Researcher: What stands out on this target, an HTH arsR-type domain-containing protein from the FCB group, is a proline in a loop, with an asparagine before it and an arginine and a cysteine after it. Strands and short helical stretches surround that loop. The question is what a small helical binder should place there.

The target sequence is: MKDLEYGTISTKRLAEFLKAMANPVRLRILEELLRNPRCVTAIHEILGAKQPNISQHLSVLKNSGLILAERDGPYRCYYLRWPGLVKAVLEALSADWPETGIEEARSSFSKALKNRLDGIGS

The starting binder is: EKPSLMMLRIHVQYLIDYPGLSEEEAEDFLENIKKYAGPSKELLEKLKEALKIKDPEERAKKLKEYLEAYIEEKEKEQ

Structure prediction before any mutation:
Amino acid sequence: MKDLEYGTISTKRLAEFLKAMANPVRLRILEELLRNPRCVTAIHEILGAKQPNISQHLSVLKNSGLILAERDGPYRCYYLRWPGLVKAVLEALSADWPETGIEEARSSFSKALKNRLDGIGS
Amino acid sequence: EKPSLMMLRIHVQYLIDYPGLSEEEAEDFLENIKKYAGPSKELLEKLKEALKIKDPEERAKKLKEYLEAYIEEKEKEQ
């Protein structure tokens, strides 16, 4: 993905990227691949037998360009194309961000307006 | 068992592309590299030394240099 190295990512490309990540199973796959490149058998082992569509999820991630595949003997192994980017995105979305203070600012403005009207003796 | 040179290449590429590895994270990656590269203390020490380089471009160059030298040596033994 050349845009991520040398310039501003397009809105369309960003949306495709986020769409591929928007699934709990795919997020878990990405988290595991952050920890280590994995062959498909290891991904099944780590995510458990209850994840019947792992190959489909890997295909979605691969088609988006987020992950790459290589053969290692009889096995298909996967790794992140941009491990730093995926780490930064997952960390940012998982952080505990403060909420806006807009409601407090609005309340203060309303009180100030009331005080000005009362003080004028309207 | 003979280590997979392909997986070794991929693991070292993670070291190049992975921003801001903590000492614990780097140790975990080096431990995984042992699994795929076999017991080459010299390579592992060189990779660990290269990870201390602050400039990302220079760090990547050294990581690639040490990896390619190791692979060349192993391919000649094959």
């Amino acid at each position: 993905m050349k845009d991520l190295e040398y310039g501003t990512i397009s809105t369309k490309r960003l949306a495709e990227f986020l769409k591929a990540m928007a699934n709990p199973v795919r997020l878990r796959i990405l988290e595991e691949l952050l920890r280590n490149p994995r062959c498909v058998t290891a991904i099944h082992e780590i995510l458990g037998a209850k994840q019947p569509n792992i190959s489909q999820h890997l295909s979605v991630l691969k088609n988006s360009g987020l992950i790459l595949a290589e053969r290692d003997g009889p096995y298909r192994c996967y790794y992140l194309r941009w491990p730093g980017l995926v780490k930064a995105v997952l960390e940012a979305l998982s952080a505990d961000w403060p909420e806006t203070g807009i409601e407090e600012a609005r309340s203060s403005f309303s009180k100030a307006l009331k005080n000005r009207l009362d003080g004028i003796g309207s | 068992e003979k280590p997979s040179l392909m997986m070794l290449r991929i693991h070292v590429q993670y070291l190049i592309d992975y921003p801001g590895l903590s000492e614990e994270e780097a140790e975990d990656f080096l431990e995984n590299i042992k699994k795929y590269a076999g017991p080459s203390k010299e390579l592992l020490e060189k990779l660990k030394e290269a990870l201390k380089i602050k400039d990302p471009e220079e760090r990547a160059k050294k990581l690639k240099e040490y990896l390619e030298a190791y692979i060349e040596e192993k391919e000649k033994e094959q």

Modeller: That proline is the target's Pro37. Bear in mind that the structures and outcomes here all come from a structure prediction model, and no experiment has tested them. In the starting model, the binder's first helix lies over Pro37 and the strand residues Glu70, Asp72, Cys77 and Tyr79, while its second helix reaches Asn36 and Arg35.

Researcher: Trial 1 takes the starting design as the current lead. It changes Met6 to Val and Asp17 to Gln in helix 1, and Phe29 to Val in helix 2. What happens?

Modeller: The set is predicted to be neutral, so the current lead stays. There, Met6 lies on the target's Glu70, Asp17 on Pro83 and Phe29 on Arg35. The new side chains have no reliable placement, so the contacts don't explain the tie.

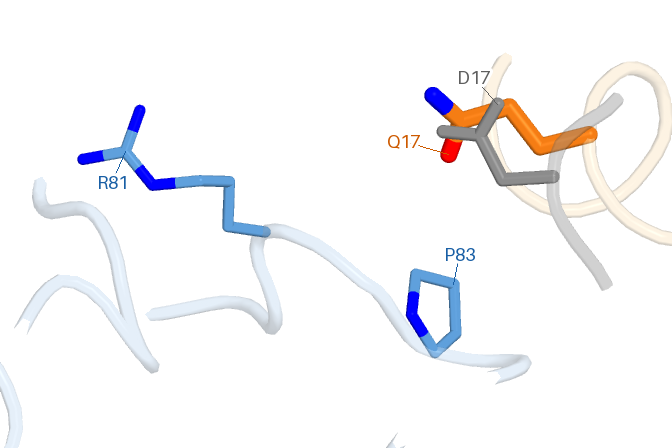
Asp17 to Gln beside the target's Arg81 and Pro83, with the old side chain gray, the new one orange and the target's residues blue. Each close-up shows one of several predicted models, with close polar atoms joined by dashes; a bond that most other predictions lack is treated as absent in the text.

Researcher: Trial 2 keeps Met6 to Val and Phe29 to Val, but pairs them with Gln13 to Ile in helix 1.

Modeller: The calculation again sees no real difference, and the lead is unchanged. Val6 still covers Glu70, Ile13 finds no steady partner, just like Gln13, and Val29 loses the touch on Arg35. Asp17 gains a hydrogen bond to the backbone of Gly84. Perhaps that gain offsets the smaller side chain at 29.

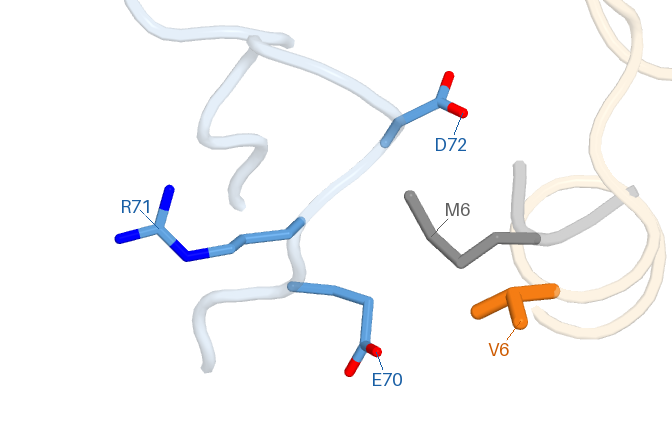
Met6 to Val near the target's Glu70, Arg71 and Asp72.

Researcher: Trial 3 combines Ile10 to Leu in helix 1, Tyr18 to Asn in the loop that follows, and Asn32 to Asp in helix 2.

Modeller: This one is predicted to weaken binding, and it is dropped. In the lead, Ile10 sits against Pro37 and Tyr79, Tyr18 against Leu34 and Lys87, and Asn32 hydrogen-bonds to the target's Asn36. The variant's pose is too uncertain to show what replaces them. One inference is that losing Tyr18's large ring costs contact, but the three mutations can't be separated.

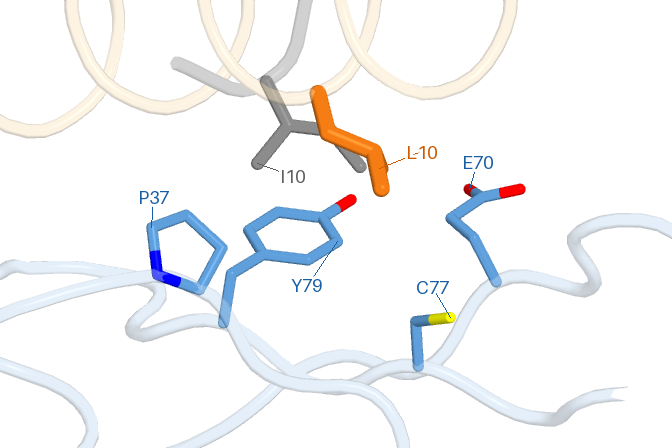
Ile10 to Leu, laid onto the earlier design's pose, with the target's Pro37, Glu70, Cys77 and Tyr79.

Researcher: Trial 4 has Tyr14 to Phe in helix 1, Tyr18 to Asn again, and Gly38 to Arg in a loop.

Modeller: The calculation disfavors it, so the lead holds. Tyr14 hydrogen-bonds to the backbone of Leu33 and Leu80 and also covers Pro37, Tyr79 and Pro83. Phe has no hydroxyl and can't make those bonds, which may contribute. Gly38 has no steady contact to lose, and the new pose is unclear.

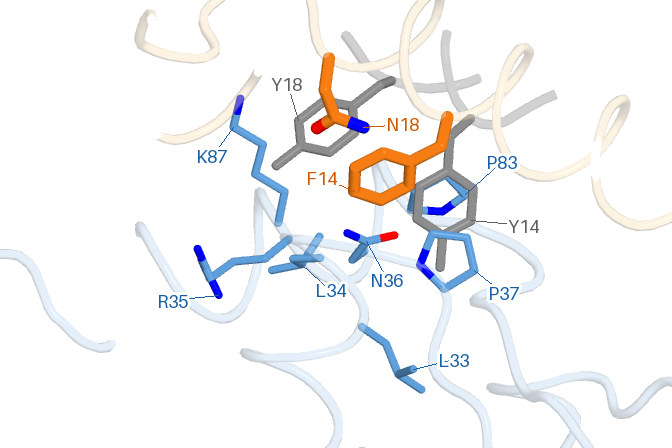
Tyr14 to Phe and Tyr18 to Asn, with the target's Leu33, Leu34, Arg35, Asn36, Pro37, Pro83 and Lys87.

Researcher: Trial 5 puts a charge in helix 1, Ile10 to Asp, with two loop mutations, Tyr18 to Ser and Pro19 to Leu.

Modeller: Predicted to be deleterious, and not carried forward. Ile10 rests on Pro37 and Tyr79, Tyr18 on Leu34 and Lys87, and Pro19 on Gly84. No dependable new contacts can be read. An acid at 10 would probably fit poorly, since it is charged and Glu70 is close by.

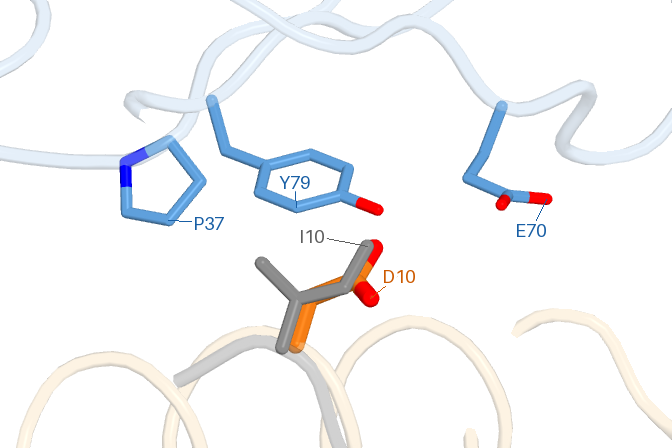
Ile10 to Asp, laid onto the earlier design's pose, with the target's Pro37, Glu70 and Tyr79.

Researcher: Trial 6 brings His11 to Met and Asp17 to Glu in helix 1, with Asn32 to Val in helix 2.

Modeller: Binding is predicted to weaken, and the lead remains. His11 and Asn32 both hydrogen-bond to the target's Asn36, and Asp17 lies against Pro83. Met and Val side chains can't form such bonds, so Asn36 may be left without polar partners, though the variant's own pose is not trustworthy enough to confirm it.

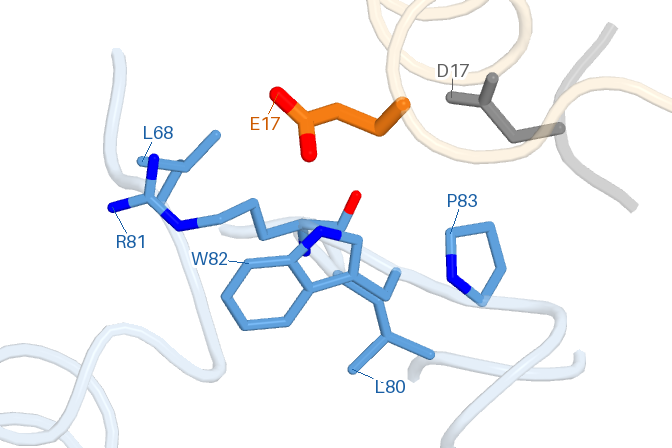
Asp17 to Glu, laid onto the earlier design's pose, near the target's Leu68, Leu80, Arg81, Trp82 and Pro83.

Researcher: Trial 7 returns to Met6 to Val and Phe29 to Val, this time with Tyr14 to Phe.

Modeller: This set is predicted to strengthen binding and becomes the current lead. The binder shifts on the target. Phe14 gives up Tyr14's hydrogen bonds and settles on Leu34, Arg35, Asn36 and Pro37; Val6 stays on Glu70, and Val29 only grazes Arg35 and Asn36. His11's bond to Asn36 and Asp17's contact with Pro83 disappear. A purely nonpolar ring may suit the new position better. The other two mutations were neutral in earlier company, which points towards Phe14 without isolating it.

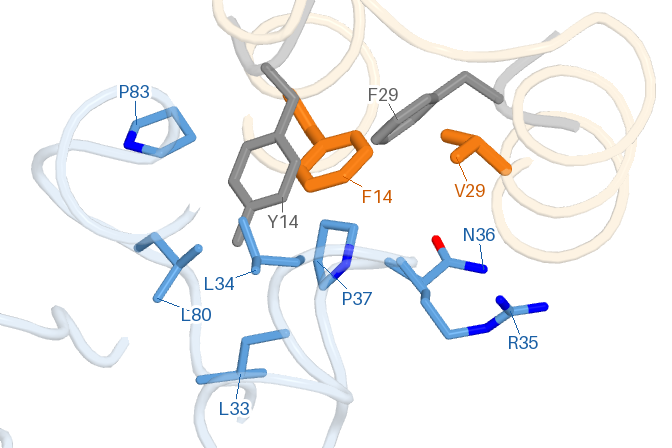
Tyr14 to Phe and Phe29 to Val, with the target's Leu33, Leu34, Arg35, Asn36, Pro37, Leu80 and Pro83.

Researcher: Trial 8 enlarges two helix 1 side chains, Met7 to Phe and Phe14 to Trp, and changes Glu25 to Leu in helix 2.

Modeller: It is strongly disfavored by the calculation, so the lead stays. Met7 covers Cys39 and Cys77, Phe14 lies along Leu34 to Pro37, and Glu25 lightly meets Arg35. Bulkier rings may not fit where Met7 and Phe14 do, but the new placements are unresolved.

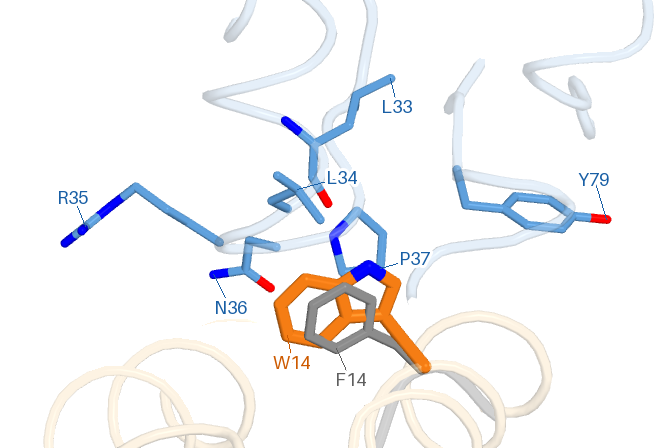
Phe14 to Trp, laid onto the earlier design's pose, with the target's Leu33, Leu34, Arg35, Asn36, Pro37 and Tyr79.

Researcher: Trial 9 tries Gln13 to Ile in helix 1, Leu21 to Met in a loop, and Tyr36 to Glu in helix 2.

Modeller: Predicted to be beneficial, and it becomes the current lead. Ile13 now brushes Tyr79, where Gln13 had no steady contact, and its nonpolar side chain plausibly suits that ring. Glu36 gives up Tyr36's contact with Cys39 and Tyr75, and residue 21 touches nothing either way. Asp17 regains Pro83 and Pro19 regains Gly84, while Asn32 loses its bond to Asn36. The credit belongs to the set.

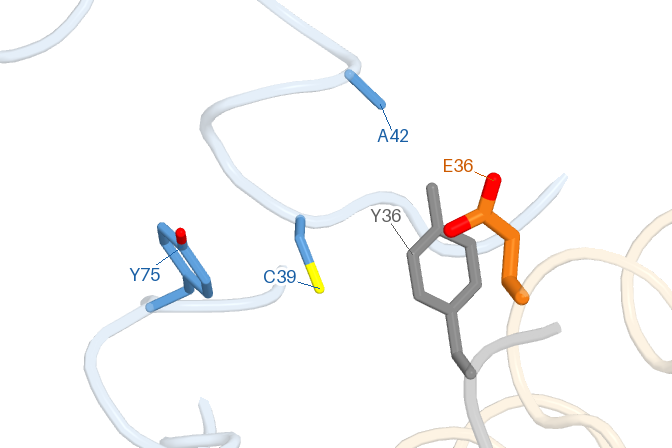
Tyr36 to Glu near the target's Cys39, Ala42 and Tyr75.

Researcher: Trial 10 has Val6 to Phe and Asp17 to Tyr in helix 1, plus Gly38 to Lys in the loop.

Modeller: A large predicted loss, so nothing is carried forward. Val6 sits on the target's Asp72 and Asp17 on Pro83, while Gly38 is free of steady contacts. Phe may simply be too big at 6, but the uncertain pose leaves that open.

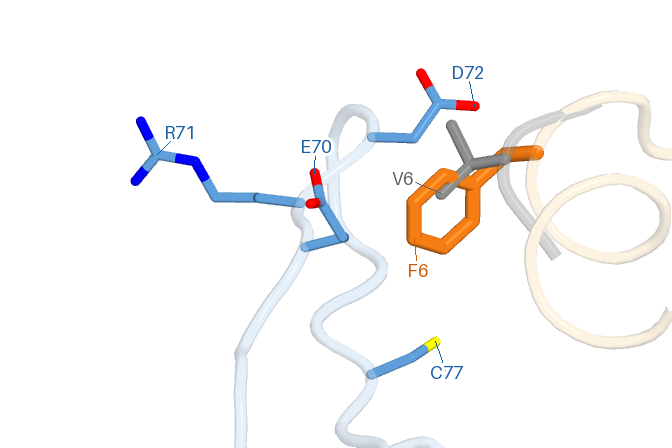
Val6 to Phe near the target's Glu70, Arg71, Asp72 and Cys77.

Researcher: Trial 11 changes Ser4 to Asn in the leading loop, Ile10 to Leu in helix 1 and Asp28 to Gly in helix 2.

Modeller: Binding is predicted to weaken greatly, and the lead is kept. Ser4 hydrogen-bonds to Asp72, Ile10 covers Pro37, Glu70 and Tyr79, and Asp28 forms a salt bridge with Arg35 and a hydrogen bond to Asn36. Gly has no side chain to replace that acid, a likely part of the cost.

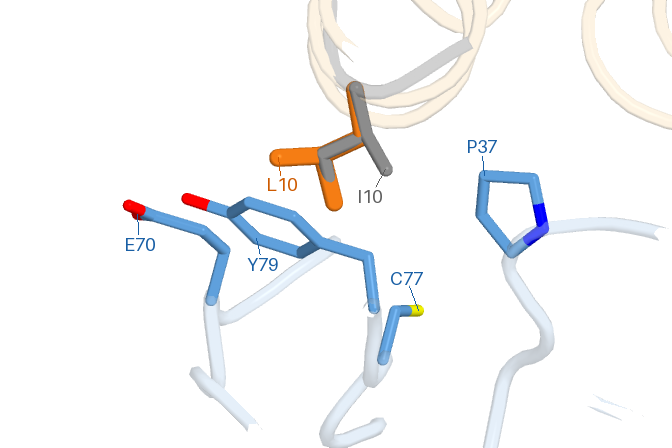
Ile10 to Leu, laid onto the earlier design's pose, with the target's Pro37, Glu70, Cys77 and Tyr79.

Researcher: Trial 12 takes Met7 to Phe and Ile10 to Gln in helix 1, with Tyr18 to Leu in the loop.

Modeller: Far worse than the lead by prediction, and set aside. Met7 lies on Cys39 and Cys77, Ile10 on Pro37, Glu70 and Tyr79, and Tyr18 on Leu34 and Lys87. A polar Gln probably replaces Ile's nonpolar contact poorly, though its final position is unknown.

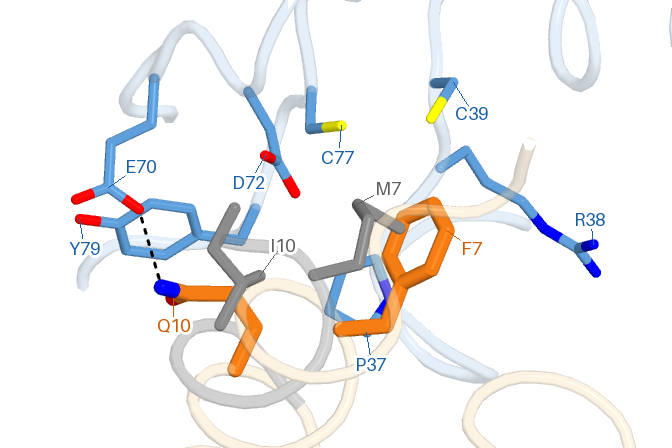
Ile10 to Gln and Met7 to Phe, with the target's Pro37, Arg38, Cys39, Glu70, Asp72, Cys77 and Tyr79.

Researcher: Trial 13 trims Val6 to Ala in helix 1 and, in helix 2, pairs Asp28 to Ala with Val29 to Leu.

Modeller: The calculation disfavors this heavily; the lead doesn't change. Val6 covers Asp72, Asp28 holds Arg35 and Asn36, and Val29 just reaches those same two residues. Ala28 carries no charge to pair with Arg35, which may matter most, but the set can't prove it.

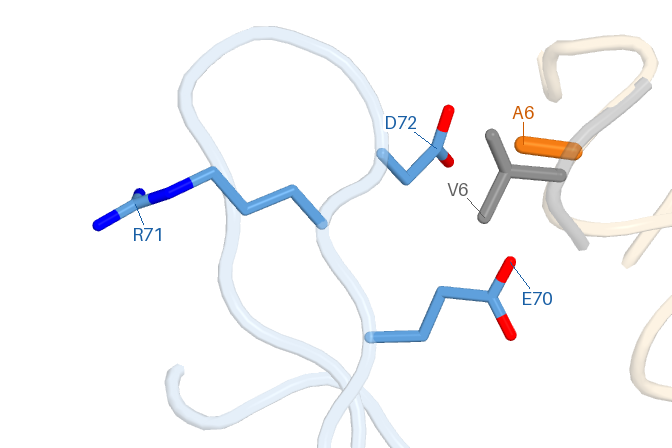
Val6 to Ala near the target's Glu70, Arg71 and Asp72.

Researcher: Trial 14 uses Met7 to Arg and Ile10 to Thr in helix 1, and Asn32 to Pro in helix 2.

Modeller: Strongly deleterious by prediction, and rejected. The lead has Met7 on Cys39 and Cys77, Ile10 on Pro37, Glu70 and Tyr79, and Asn32 on Asn36. Proline tends to disrupt a helix, so it could disturb helix 2, but no firm pose shows this.

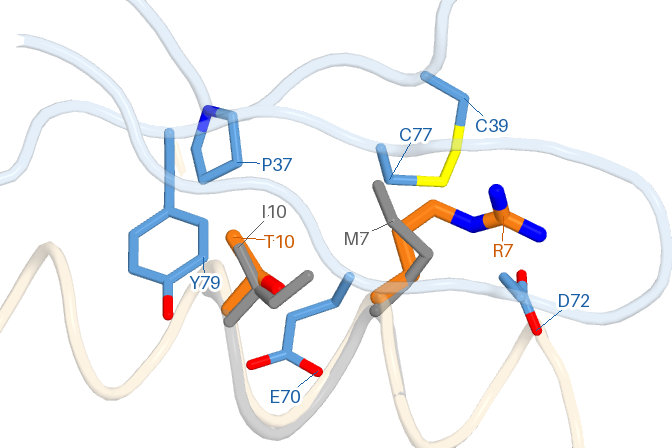
Ile10 to Thr and Met7 to Arg, laid onto the earlier design's pose, with the target's Pro37, Cys39, Glu70, Asp72, Cys77 and Tyr79.

Researcher: Trial 15 repeats Asp17 to Gln in helix 1 and adds two helix 4 mutations, Ala60 to Asn and Lys74 to Leu.

Modeller: It is favored by the calculation and becomes the current lead. Gln17 keeps Asp17's contact with Pro83, now without a charge. Neither helix 4 position meets the target before or after, so the contacts don't explain the gain.

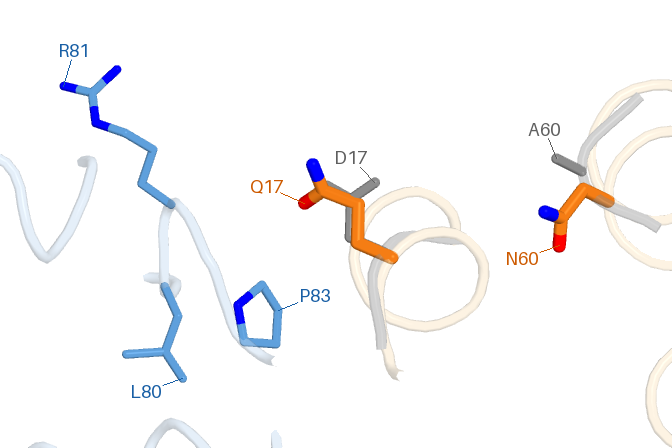
Asp17 to Gln and Ala60 to Asn, with the target's Leu80, Arg81 and Pro83.

Researcher: Trial 16 joins Ser4 to Lys in the leading loop, Met7 to Val in helix 1 and Val29 to Ile in helix 2.

Modeller: Predicted binding drops sharply, so the lead stands. Ser4 hydrogen-bonds to Asp72, Met7 covers Cys39 and Cys77, and Val29 skims Arg35 and Asn36. Val is shorter than Met and may not reach both cysteines; the model gives no clear view of it.

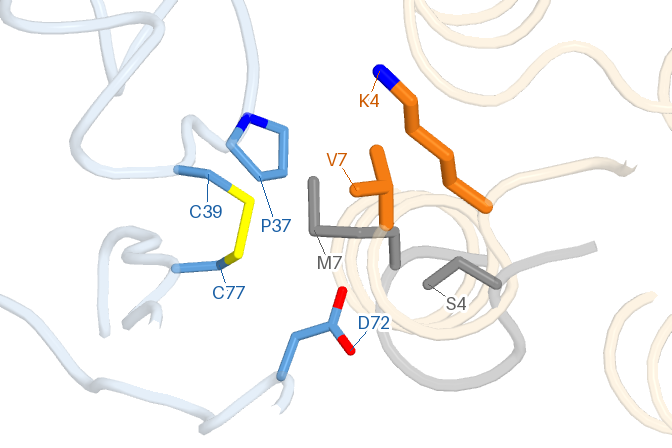
Met7 to Val and Ser4 to Lys, with the target's Pro37, Cys39, Asp72 and Cys77.

Researcher: Trial 17 has Arg9 to Val in helix 1, Tyr18 to Phe in the loop and Asp28 to Gln in helix 2.

Modeller: Another large predicted loss, not carried forward. Arg9 has no steady contact, Tyr18 meets Leu34 and Lys87, and Asp28 bridges to Arg35 and bonds to Asn36. Gln is polar but uncharged, so it can't keep the salt bridge, a probable contributor.

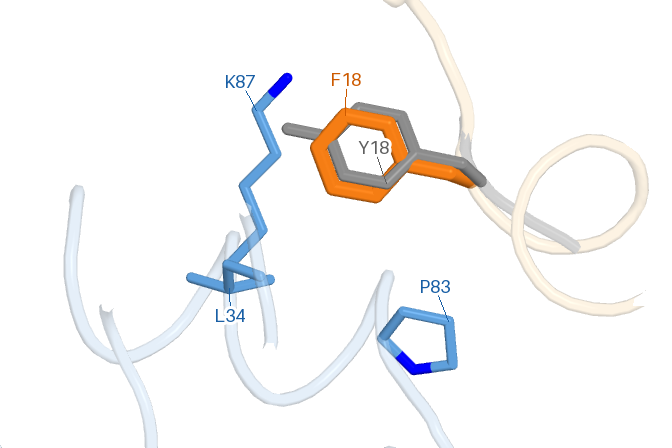
Tyr18 to Phe near the target's Leu34, Pro83 and Lys87.

Researcher: Trial 18 tries Tyr18 to Asn once more, now with Glu57 to Lys and Tyr66 to Glu in helix 4.

Modeller: Predicted to strengthen binding, and it is the new current lead. Asn18 drops Tyr18's contacts with Leu34 and Lys87, and Pro19 leaves Gly84. In exchange, Val6 reaches Arg71, Met7 reaches Pro37 and Ile10 reaches Cys77. Those nonpolar gains may outweigh the losses. The helix 4 residues touch nothing in either design, and no single mutation can claim the result.

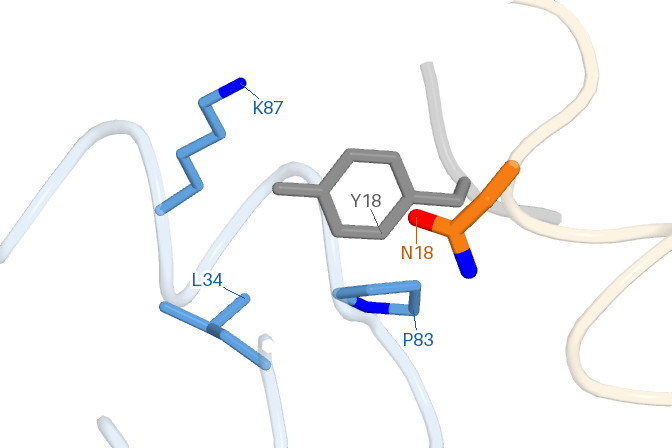
Tyr18 to Asn near the target's Leu34, Pro83 and Lys87.

Researcher: Trial 19 changes Ser4 to Val, Phe14 to Thr in helix 1 and Glu36 to Arg in helix 2.

Modeller: Heavily disfavored, so the lead is kept. Ser4 bonds to Asp72, Phe14 spans Leu34 to Pro37, and Glu36 barely meets Cys39 and Ala42. Thr is small and has no ring to cover that stretch, a plausible cause among three.

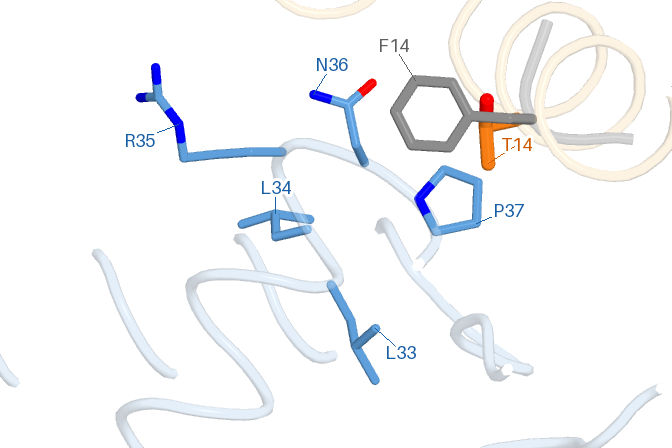
Phe14 to Thr, with the target's Leu33, Leu34, Arg35, Asn36 and Pro37.

Researcher: Which design is the overall best, then?

Modeller: The lead from trial 18, predicted to bind far more strongly than the starting design. Its sequence is: EKPSLVMLRIHVIFLIQNPGMSEEEAEDVLENIKKEAGPSKELLEKLKEALKIKDPKERNKKLKEELEAYIEELEKEQ

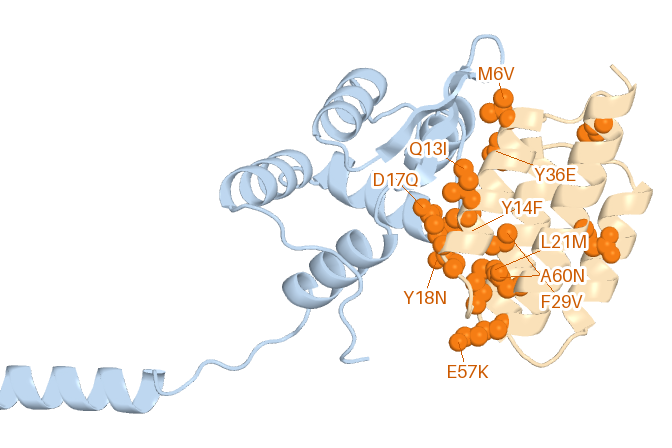
The whole final complex, with the target pale blue, the binder pale orange and the side chains that differ from the start shown as orange spheres.

Researcher: What does this target want from a binder?

Modeller: The predictions favor a nonpolar helix 1 over Pro37 and the neighboring strands. Ile10 meets Pro37, Glu70, Cys77 and Tyr79, and Met7 meets Pro37, Cys39 and Cys77; every replacement tried at either position sits in a losing set. Position 6 favors mid-sized Val, as Phe and Ala both appear in heavy losses. Position 14 favors Phe over Trp or Thr, although Phe also appears in one losing set.

Polar anchors belong at the edges. Asp28 pairs with Arg35 and bonds to Asn36, and no set that removes it does well. Ser4 bonds to Asp72, and Asn32 to the backbone of Pro37; their replacements also lose. Gln17 bonds to the backbone of Leu80 and rests on Pro83, while Glu and Tyr there come with losses.

Position 18 stays doubtful: Asn falls in two losing sets before it joins a winning one. The helix 4 mutations touch nothing, so their share is unknown. What the predictions advise against is charge or polarity at 7 and 10, oversized rings at 6, 7 and 14, and loss of the acid at 28. Since mutations came in threes, each of these is a tendency, not a proven rule.